The target is a DUF7683 domain-containing protein from Cytophagales. The binding site combines its N-terminal loop and strand with a helical surface and neighbouring loops.

Target sequence: MNIHPFSEVERYIRFFEKERDQFMTGEILLESVQLVDLLKLIPEEEYKDDFLLFNCYELNEKRLEFLAKLLNKEIPYDLRKYKYYLEANSK

Starting nanobody (VHH): EVQLVESGGGLVQTGGSLRLSCTASGSISSLVNMGWYRQVPGTQYELVAGIFISGRLSYEDSVKGRFTISRDNAKNTLYLQMNSLKPEDTGMYYCAGISNDNRYPSWGQGTQVTVSS

Folding the sequences together gives this model.
């Protein structure tokens, strides 16, 4: 299996129930968000050598609010029930 | 949009050296993370060397001490100096960078490096 690092990727907020984190409850496509903006969201000491942010990154309240502003949308979230992640899929 | 063009690849004997160059169509200073990927035949793409937004340099373990990444903003060029080359370094080398103006990373067409035993 060979993943081309410069393929077009889609990026998502994905969320999972804390009690049943094996299955995705839902996702929100980050259609208008650019990679340079995500590099501001996830600091270098966290992403390290993940040059293109292909790994999964947990989103706290501050990060969710940052993304909501970039999308120009209200994103209802419940951090008591769910864990939220920034994730990427290759097209 | 910043476009990147690699050069400097070629055929070299084990123990030899090559210097790869990557010239940007726009200002290379507008790129935030930049580096060199390679695809060695039969493997996936790997980040060989990178310069990150903080100025931190990163090298893949097998090239540490042999390869040096650098950039020259005045010449608008990113370099990869490759010394003590080994046959396992054979592959296609790609320059890549992330620009404020692009949704996706910029990358070039690649330059082939072939190291004979």
């Amino acid at each position: 299996m060979n993943i081309h690092p410069f393929s077009e990727v889609e990026r998502y907020i994905r969320f999972f129930e804390k009690e049943r984190d094996q299955f995705m409850t839902g996702e929100i496509l980050l259609e208008s968000v650019q990679l340079v903006d995500l590099l501001k969201l996830i600091p270098e000491e966290e992403y390290k050598d993940d040059f293109l942010l292909f790994n999964c990154y947990e989103l706290n309240e501050k990060r969710l609010e940052f993304l909501a502003k970039l999308l120009n949308k209200e994103i209802p979230y419940d951090l008591r029930k769910y864990k939220y992640y920034l994730e990427a899929n290759s097209k | 949009e910043v476009q990147l063009v690699e050069s400097g690849g070629g055929l070299v004997q084990t123990g030899g050296s090559l210097r790869l160059s990557c010239t940007a169509s726009g200002s290379i200073s507008s790129l935030v993370n930049m580096g060199w990927y390679r695809q060695v035949p039969g493997t996936q793409y790997e980040l060989v060397a990178g310069i990150f937004i903080s100025g931190r340099l990163s090298y893949e373990d097998s090239v540490k001490g042999r390869f040096t990444i650098s950039r020259d903003n005045a010449k608008n060029t990113l370099y990869l100096q490759m010394n003590s080359l080994k046959p396992e370094d054979t592959g296609m080398y790609y320059c890549a960078g992330i620009s404020n103006d692009n949704r996706y990373p910029s990358w070039g067409q690649g330059t082939q490096v072939t190291v004979s035993s």

Structures and outcomes here come from computed predictions, not from measurements. Numbering runs sequentially along each chain and follows no antibody scheme.

At the start, binder Ile98 and Pro105 in CDR3 cover a hydrophobic patch formed by target Leu35, Leu39 and Leu52. Binder Asn33 in CDR1 and Phe52 in CDR2 meet target Tyr47 and Phe51, while binder Ser54, Arg56 and Ser58 make polar contacts with the target's acidic Glu44 and Asp49. Framework residues lie against the target's N-terminal loop. Each mutant is built on and compared with the incumbent, the best design so far.

## Mutant 1: CDR3

I98V+D101G leaves predicted affinity about unchanged. The shorter Val98 keeps target Leu35 and Leu39, trading Leu52 for Val36 and Phe51. Gly101 makes a backbone hydrogen bond to target Gln34, which aspartate only grazed. The mutations may each be neutral or may offset one another. The starting design remains the incumbent.

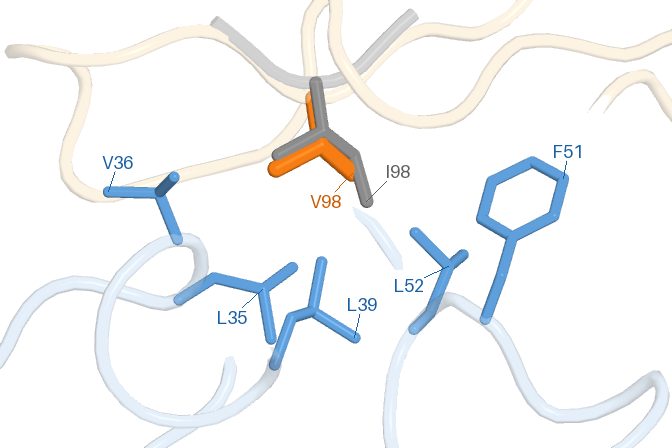
I98V beside target Leu35, Val36, Leu39, Phe51 and Leu52, with the old side chain gray, the new one orange and target residues blue. These views use one predicted model apiece and draw its polar contacts as dashes; a bond that most other predictions lack is treated as absent in the text.

## Mutant 2: CDR1 and CDR3

N33W+I98M is expected to reduce affinity. In the incumbent, Asn33 hydrogen-bonds to target Tyr47 and Ile98 rests on the leucine patch. The mutant cannot be placed reliably, so its contacts are unknown. A bulky indole may crowd the target's aromatic rings, or flexible methionine may fit the patch less well. Neither mutation is kept.

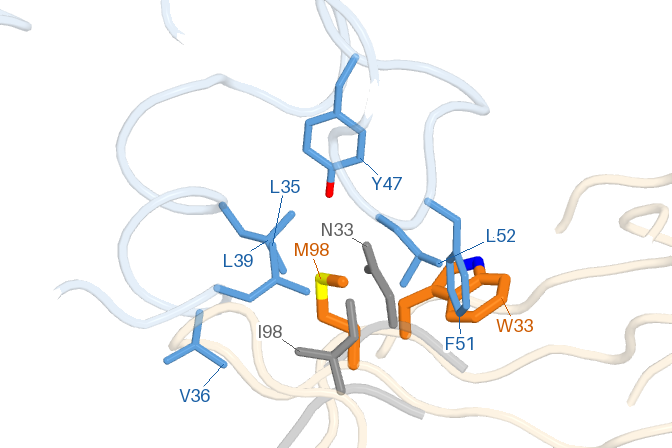
I98M and N33W overlaid on the incumbent's pose, with target Leu35, Leu39, Tyr47 and Phe51.

## Mutant 3: CDR2

F52L is expected to enhance affinity. Binder Leu52 touches the same target residues as phenylalanine did: Glu44, Tyr47 and Phe51. Nearby, binder Asn33 gains contact with target Leu39 and a hydrogen bond to the Phe51 backbone, although binder Arg56 and Ser58 lose their polar bonds to target Asp49. The smaller hydrophobe plausibly lets its neighbours settle closer. F52L joins the incumbent.

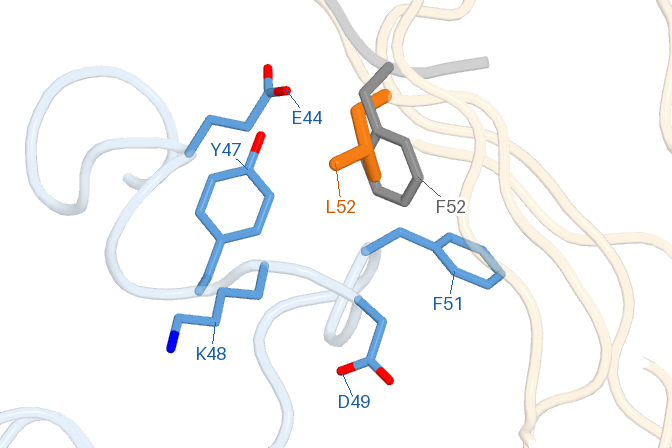
F52L with target Glu44, Tyr47, Lys48, Asp49 and Phe51.

## Mutant 4: CDR3

I98V alone brings a large predicted loss and is dropped. Ile98 now spans target Leu35, Val36, Leu39 and Leu52, and with one carbon fewer there is no dependable model of the complex. Isoleucine's reach seems to matter here. Mutant 1 tolerates valine alongside binder Phe52 and Gly101, so the cost appears to depend on context.

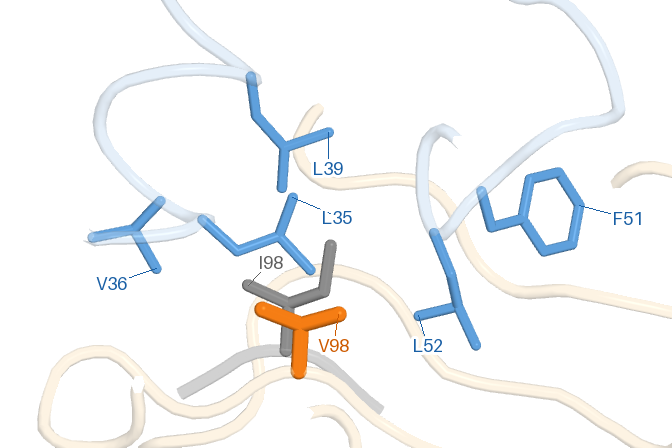
I98V among target Leu35, Val36, Leu39, Phe51 and Leu52.

## Mutant 5: all three CDRs

For N33R+I53V+D101S+P105L, the predicted effect is strongly negative. Binder Ile53 and Asp101 are peripheral, whereas Asn33 hydrogen-bonds to target Tyr47 and Phe51, and Pro105 lies against target Leu35 and Leu52. A long, charged arginine beside the aromatic pair is one suspect, but the mutant's placement is uncertain and no mutation is isolated. The incumbent stays.

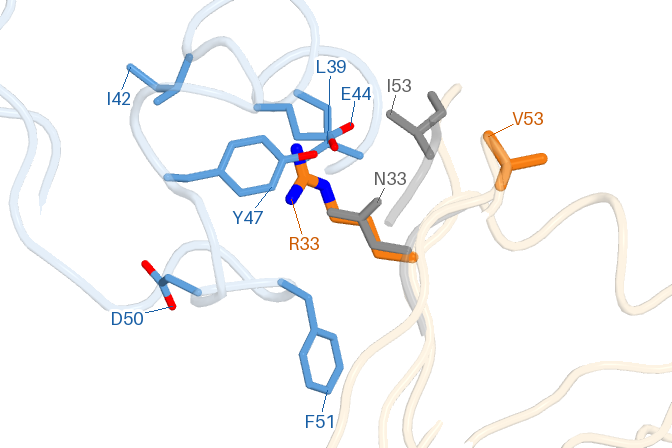
N33R and I53V overlaid on the incumbent's pose, with target Leu39, Glu44, Tyr47 and Phe51.

## Mutant 6: CDR1 and CDR3

N33A+I98V is expected to hurt badly and is set aside. Alanine cannot make Asn33's side-chain hydrogen bonds, valine offers the leucine patch less surface, and no convincing complex emerges. Since I98V alone gives a large predicted loss on this incumbent, the result says little about N33A.

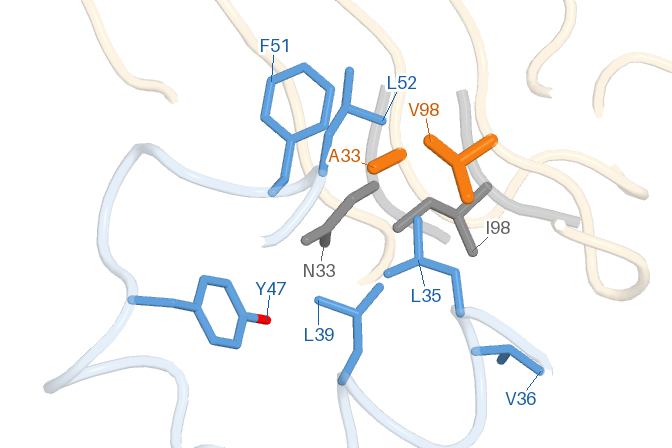
I98V and N33A with target Leu35, Leu39, Tyr47 and Phe51.

## Mutant 7: CDR3

N100E+N102A gives a large predicted loss, and the incumbent holds. Binder Asn100 only brushes target Gln34 and Val36, while Asn102 bonds to target Leu35 backbone to backbone, which alanine could also do. The mutant has no reliable placement, and the old contacts do not explain why.

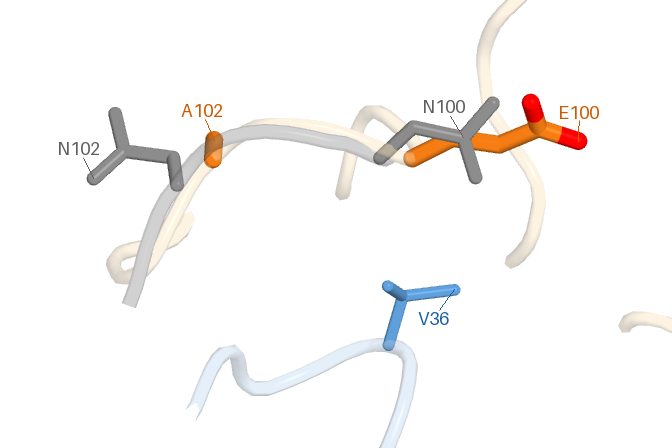
N102A and N100E near target Val36.

## Mutant 8: all three CDRs

N33I+G35R+R56Y+R103K is expected to reduce affinity sharply. It removes Asn33's hydrogen-bonding amide and Arg56's salt bridge to target Glu44, and alters the Arg103 side chain that pairs with target Glu10. It also puts arginine where binder Gly35 sits close to target Phe51, possibly with little room. The binding geometry is unresolved and any of these could contribute. None is kept.

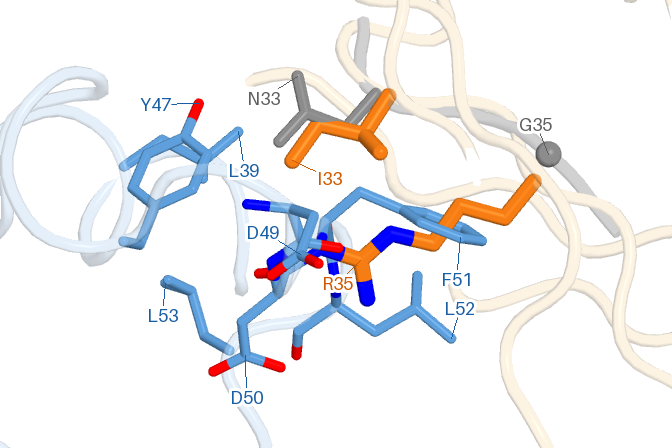
N33I and G35R overlaid on the incumbent's pose, with target Leu39, Tyr47, Asp49 and Phe51.

## Mutant 9: CDR2 and CDR3

I53P+D101G+N102A+Y104N yields a predicted gain. Gly101 adds a backbone hydrogen bond to target Gln34, and Ala102 preserves the one to target Leu35. Tyr104 lay against target Val9 and Glu10 and hydrogen-bonded to the latter; Asn104 bonds to the Val9 backbone instead. Binder position 53 stays marginal. CDR3 may benefit from following the target's main chain more closely, though the credit cannot be divided. All four mutations carry forward.

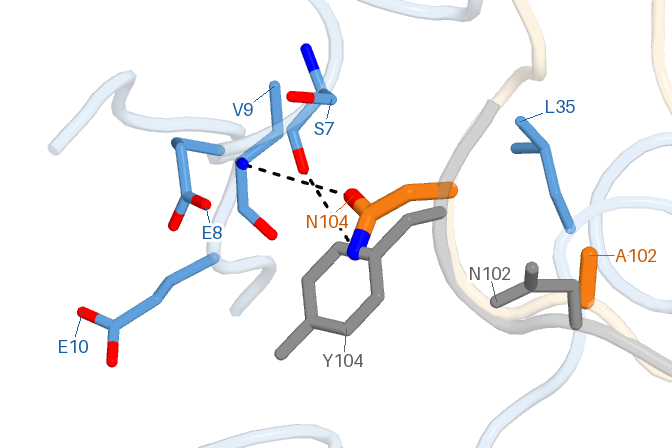
Y104N and N102A with target Ser7, Glu8, Val9, Glu10 and Leu35.

## Mutant 10: CDR2 and CDR3

The predicted effect of G50Y+N104V is strongly negative. Binder Gly50 skims target Phe51, so a tyrosine ring may not fit there, and valine lacks the amide with which Asn104 can bond to the target's Val9 backbone. Without a trustworthy model of the mutant, both explanations remain open. The incumbent is unchanged.

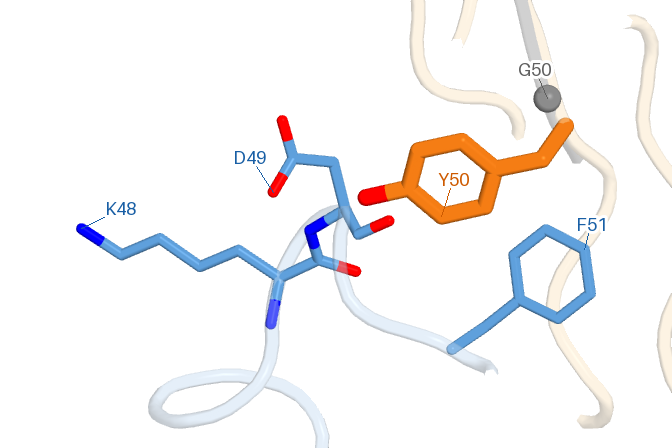
G50Y beside target Lys48, Asp49 and Phe51.

## Mutant 11: CDR3

R103V+P105A is expected to help. Val103 rests against target Ser32 just as arginine did, and Ala105 keeps proline's contact with target Leu52. Arg103 has no salt bridge left to lose in this background, which may make its charge dispensable, but the unchanged contacts do not explain the gain. Both mutations enter the incumbent.

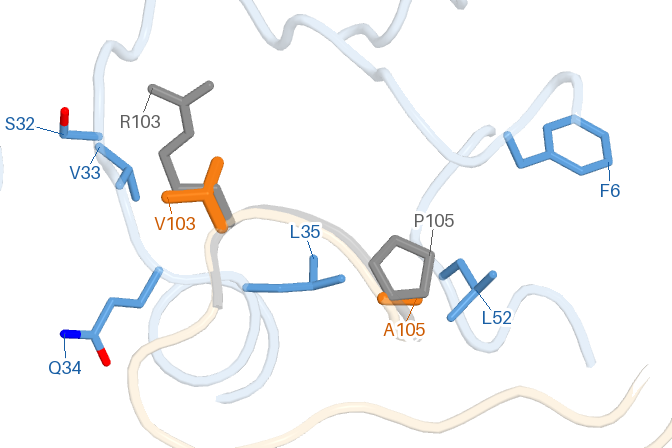
R103V and P105A with target Phe6, Ser32, Leu35 and Leu52.

## Mutant 12: CDR1 and CDR3

N33A+N100E is predicted to be roughly neutral. Ala33 still touches target Phe51 but gives up the hydrogen bonds to its backbone and to target Tyr47. Glu100, like asparagine, stays at the fringe of target Gln34 and Val36. New packing, of binder Val32 with target Val36 and binder Ile98 with target Phe51, may compensate. Asn33's bonds thus appear dispensable in this setting, though the incumbent stays.

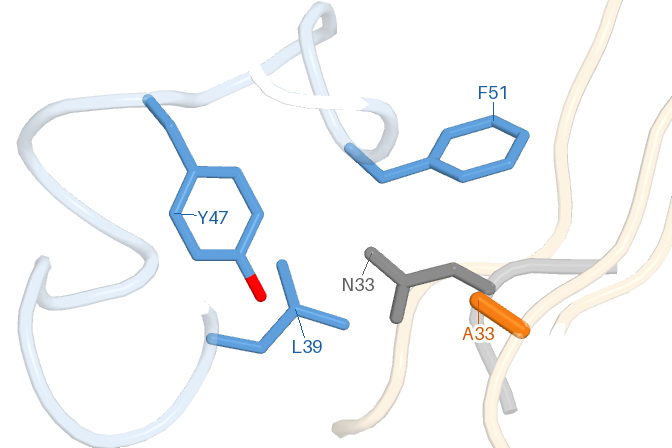
N33A with target Leu39, Tyr47 and Phe51.

## Mutant 13: CDR1 and CDR3

With N33V+S99R comes a large predicted loss. Val33 keeps contact with target Phe51 and loses asparagine's hydrogen bonds, while Arg99, like serine, scarcely reaches target Val36. Mutant 12 sheds the same bonds at no net cost, so their loss is an insufficient explanation. Valine's branching or arginine's bulk and charge might strain the loops. Both are discarded.

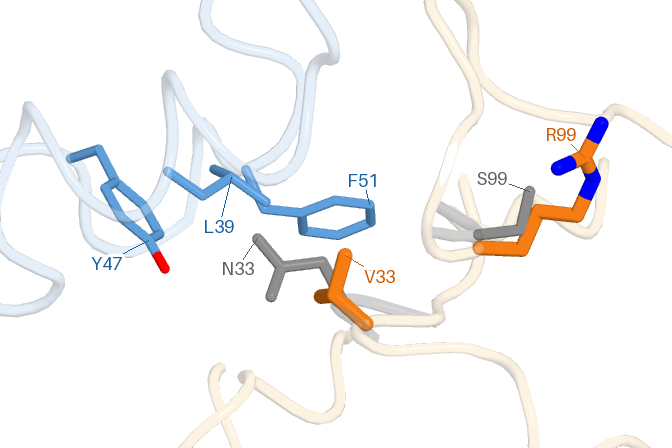
N33V and S99R with target Leu39, Tyr47 and Phe51.

## Mutant 14: CDR2

S54R is expected to reduce affinity greatly. Binder Ser54 hydrogen-bonds to target Glu44 through both backbone and side chain. Arginine offers a complementary charge, yet the mutant finds no well-defined position on the target. A short hydroxyl probably holds the carboxylate close to the loop in a way a long side chain cannot. Serine stays.

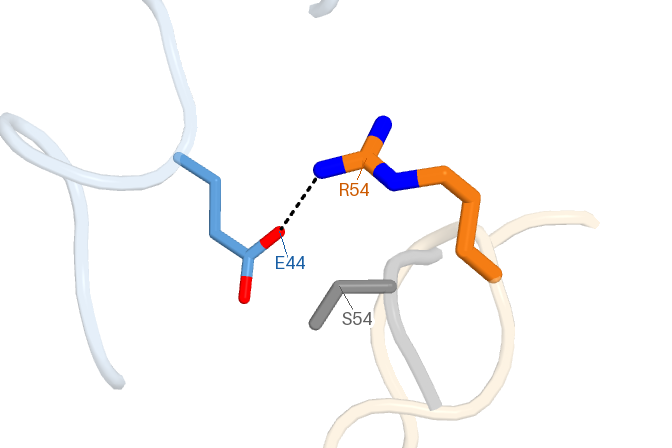
S54R beside target Glu44.

## Mutant 15: CDR2 and CDR3

L52Q+S99Y has a strongly negative predicted effect. Binder Gln52 keeps target Glu44 and Phe51 and adds a hydrogen bond to the target's Lys48 backbone, but loses leucine's contact with Tyr47. Position 99 remains at the edge of target Val36. Nonpolar cover for the aromatic pair may be worth more than the new bond, although Tyr99 could share the blame. Neither is retained.

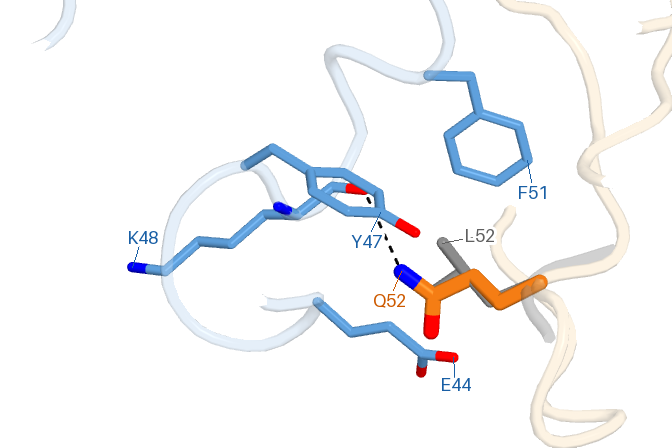
L52Q with target Glu44, Tyr47, Lys48 and Phe51.

## Mutant 16: CDR2 and CDR3

R56Q+N104Q is expected to enhance affinity. By now Arg56 only grazes target Glu44, and Gln56 makes no persistent contact. Gln104 keeps the hydrogen bond to the target's Val9 backbone and lies along Glu8 and Val9, where asparagine touched Ser7. The extra methylene may fit the strand better, though R56Q could also contribute. Both pass into the incumbent.

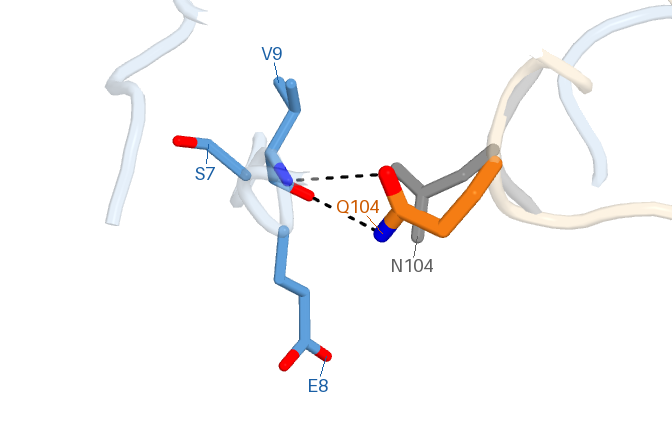
N104Q along target Ser7, Glu8 and Val9.

## Mutant 17: CDR1 and CDR3

N33P+I98V+Q104Y+A105G is expected to hurt severely and is not kept. It removes the amides facing target Tyr47, Phe51 and Val9, and trims the side chains covering target Leu35 and Leu52. Proline and glycine may also change the loops' shape. The complex cannot be modelled with confidence, and the causes cannot be separated.

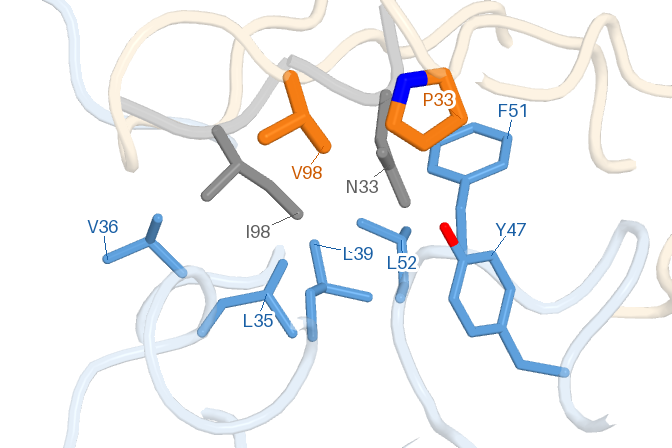
I98V and N33P with target Leu35, Leu39, Tyr47, Phe51 and Leu52.

## Mutant 18: CDR3

I98F+A102V produces a large predicted loss, leaving the incumbent in place. Ile98 nestles against target Leu35 and Leu52, where a rigid ring may be too big. Branched Val102 might disturb the backbone bond that Ala102 makes to target Leu35. Both ideas are tentative, since the mutant's position on the target is unclear.

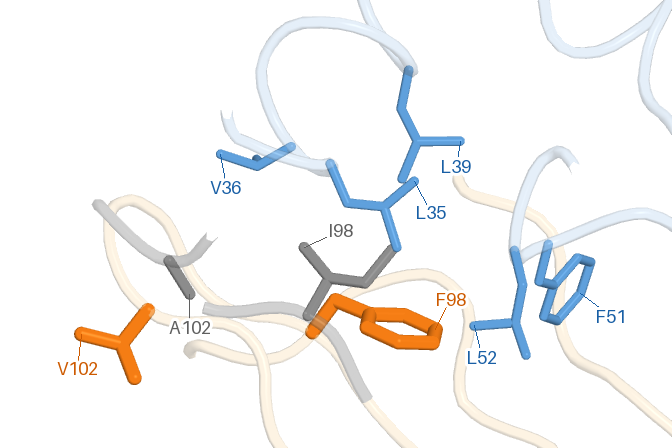
I98F and A102V with target Leu35, Val36, Leu39, Phe51 and Leu52.

## The final design

Mutant 16 is the best design overall, with a large predicted gain over the start and a confidently modelled interface. It carries F52L+I53P+R56Q+D101G+N102A+R103V+Y104Q+P105A.

Final sequence: EVQLVESGGGLVQTGGSLRLSCTASGSISSLVNMGWYRQVPGTQYELVAGILPSGQLSYEDSVKGRFTISRDNAKNTLYLQMNSLKPEDTGMYYCAGISNGAVQASWGQGTQVTVSS

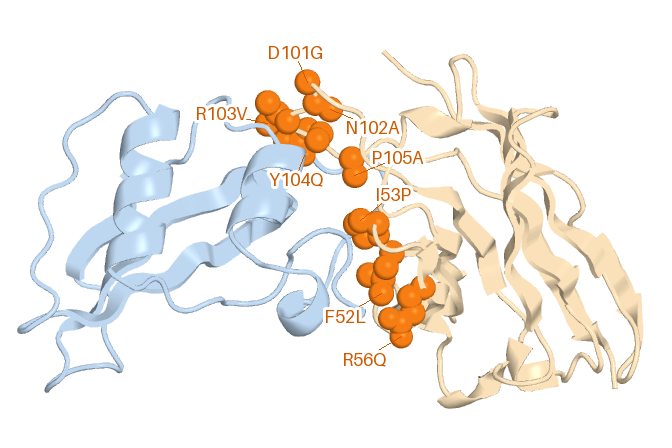
The final complex, with the target pale blue, the binder pale orange and side chains that differ from the start as orange spheres.

## What this target wants

The predictions favor medium-sized aliphatic side chains at the hydrophobic centre: binder Ile98 on target Leu35 and Leu52, and binder Leu52 on target Tyr47 and Phe51. Leucine is preferred to phenylalanine at binder position 52 in a direct comparison, and no mutant that replaces Ile98 improves on its incumbent.

Around that centre they favor compact or uncharged hydrogen-bonding residues. Binder Ser54 holds target Glu44, the backbones of Gly101 and Ala102 meet target Gln34 and Leu35, and Gln104 reaches the target's Val9 backbone. Binder Asn33 suits target Tyr47 and Phe51, though alanine is tolerated in one pairing. Small nonpolar residues serve at binder positions 103 and 105. Framework Gln44, Tyr45, Tyr94 and Trp107 cover the target's N-terminal loop, but their preferences are untested.

The predictions disfavor arginine at binder position 54, despite the neighbouring acid; the final interface has no salt bridge at all. Large side chains in place of binder Gly35, Gly50 or Ser99, and glutamine at binder position 52, also look unfavorable, although each appears only alongside other mutations.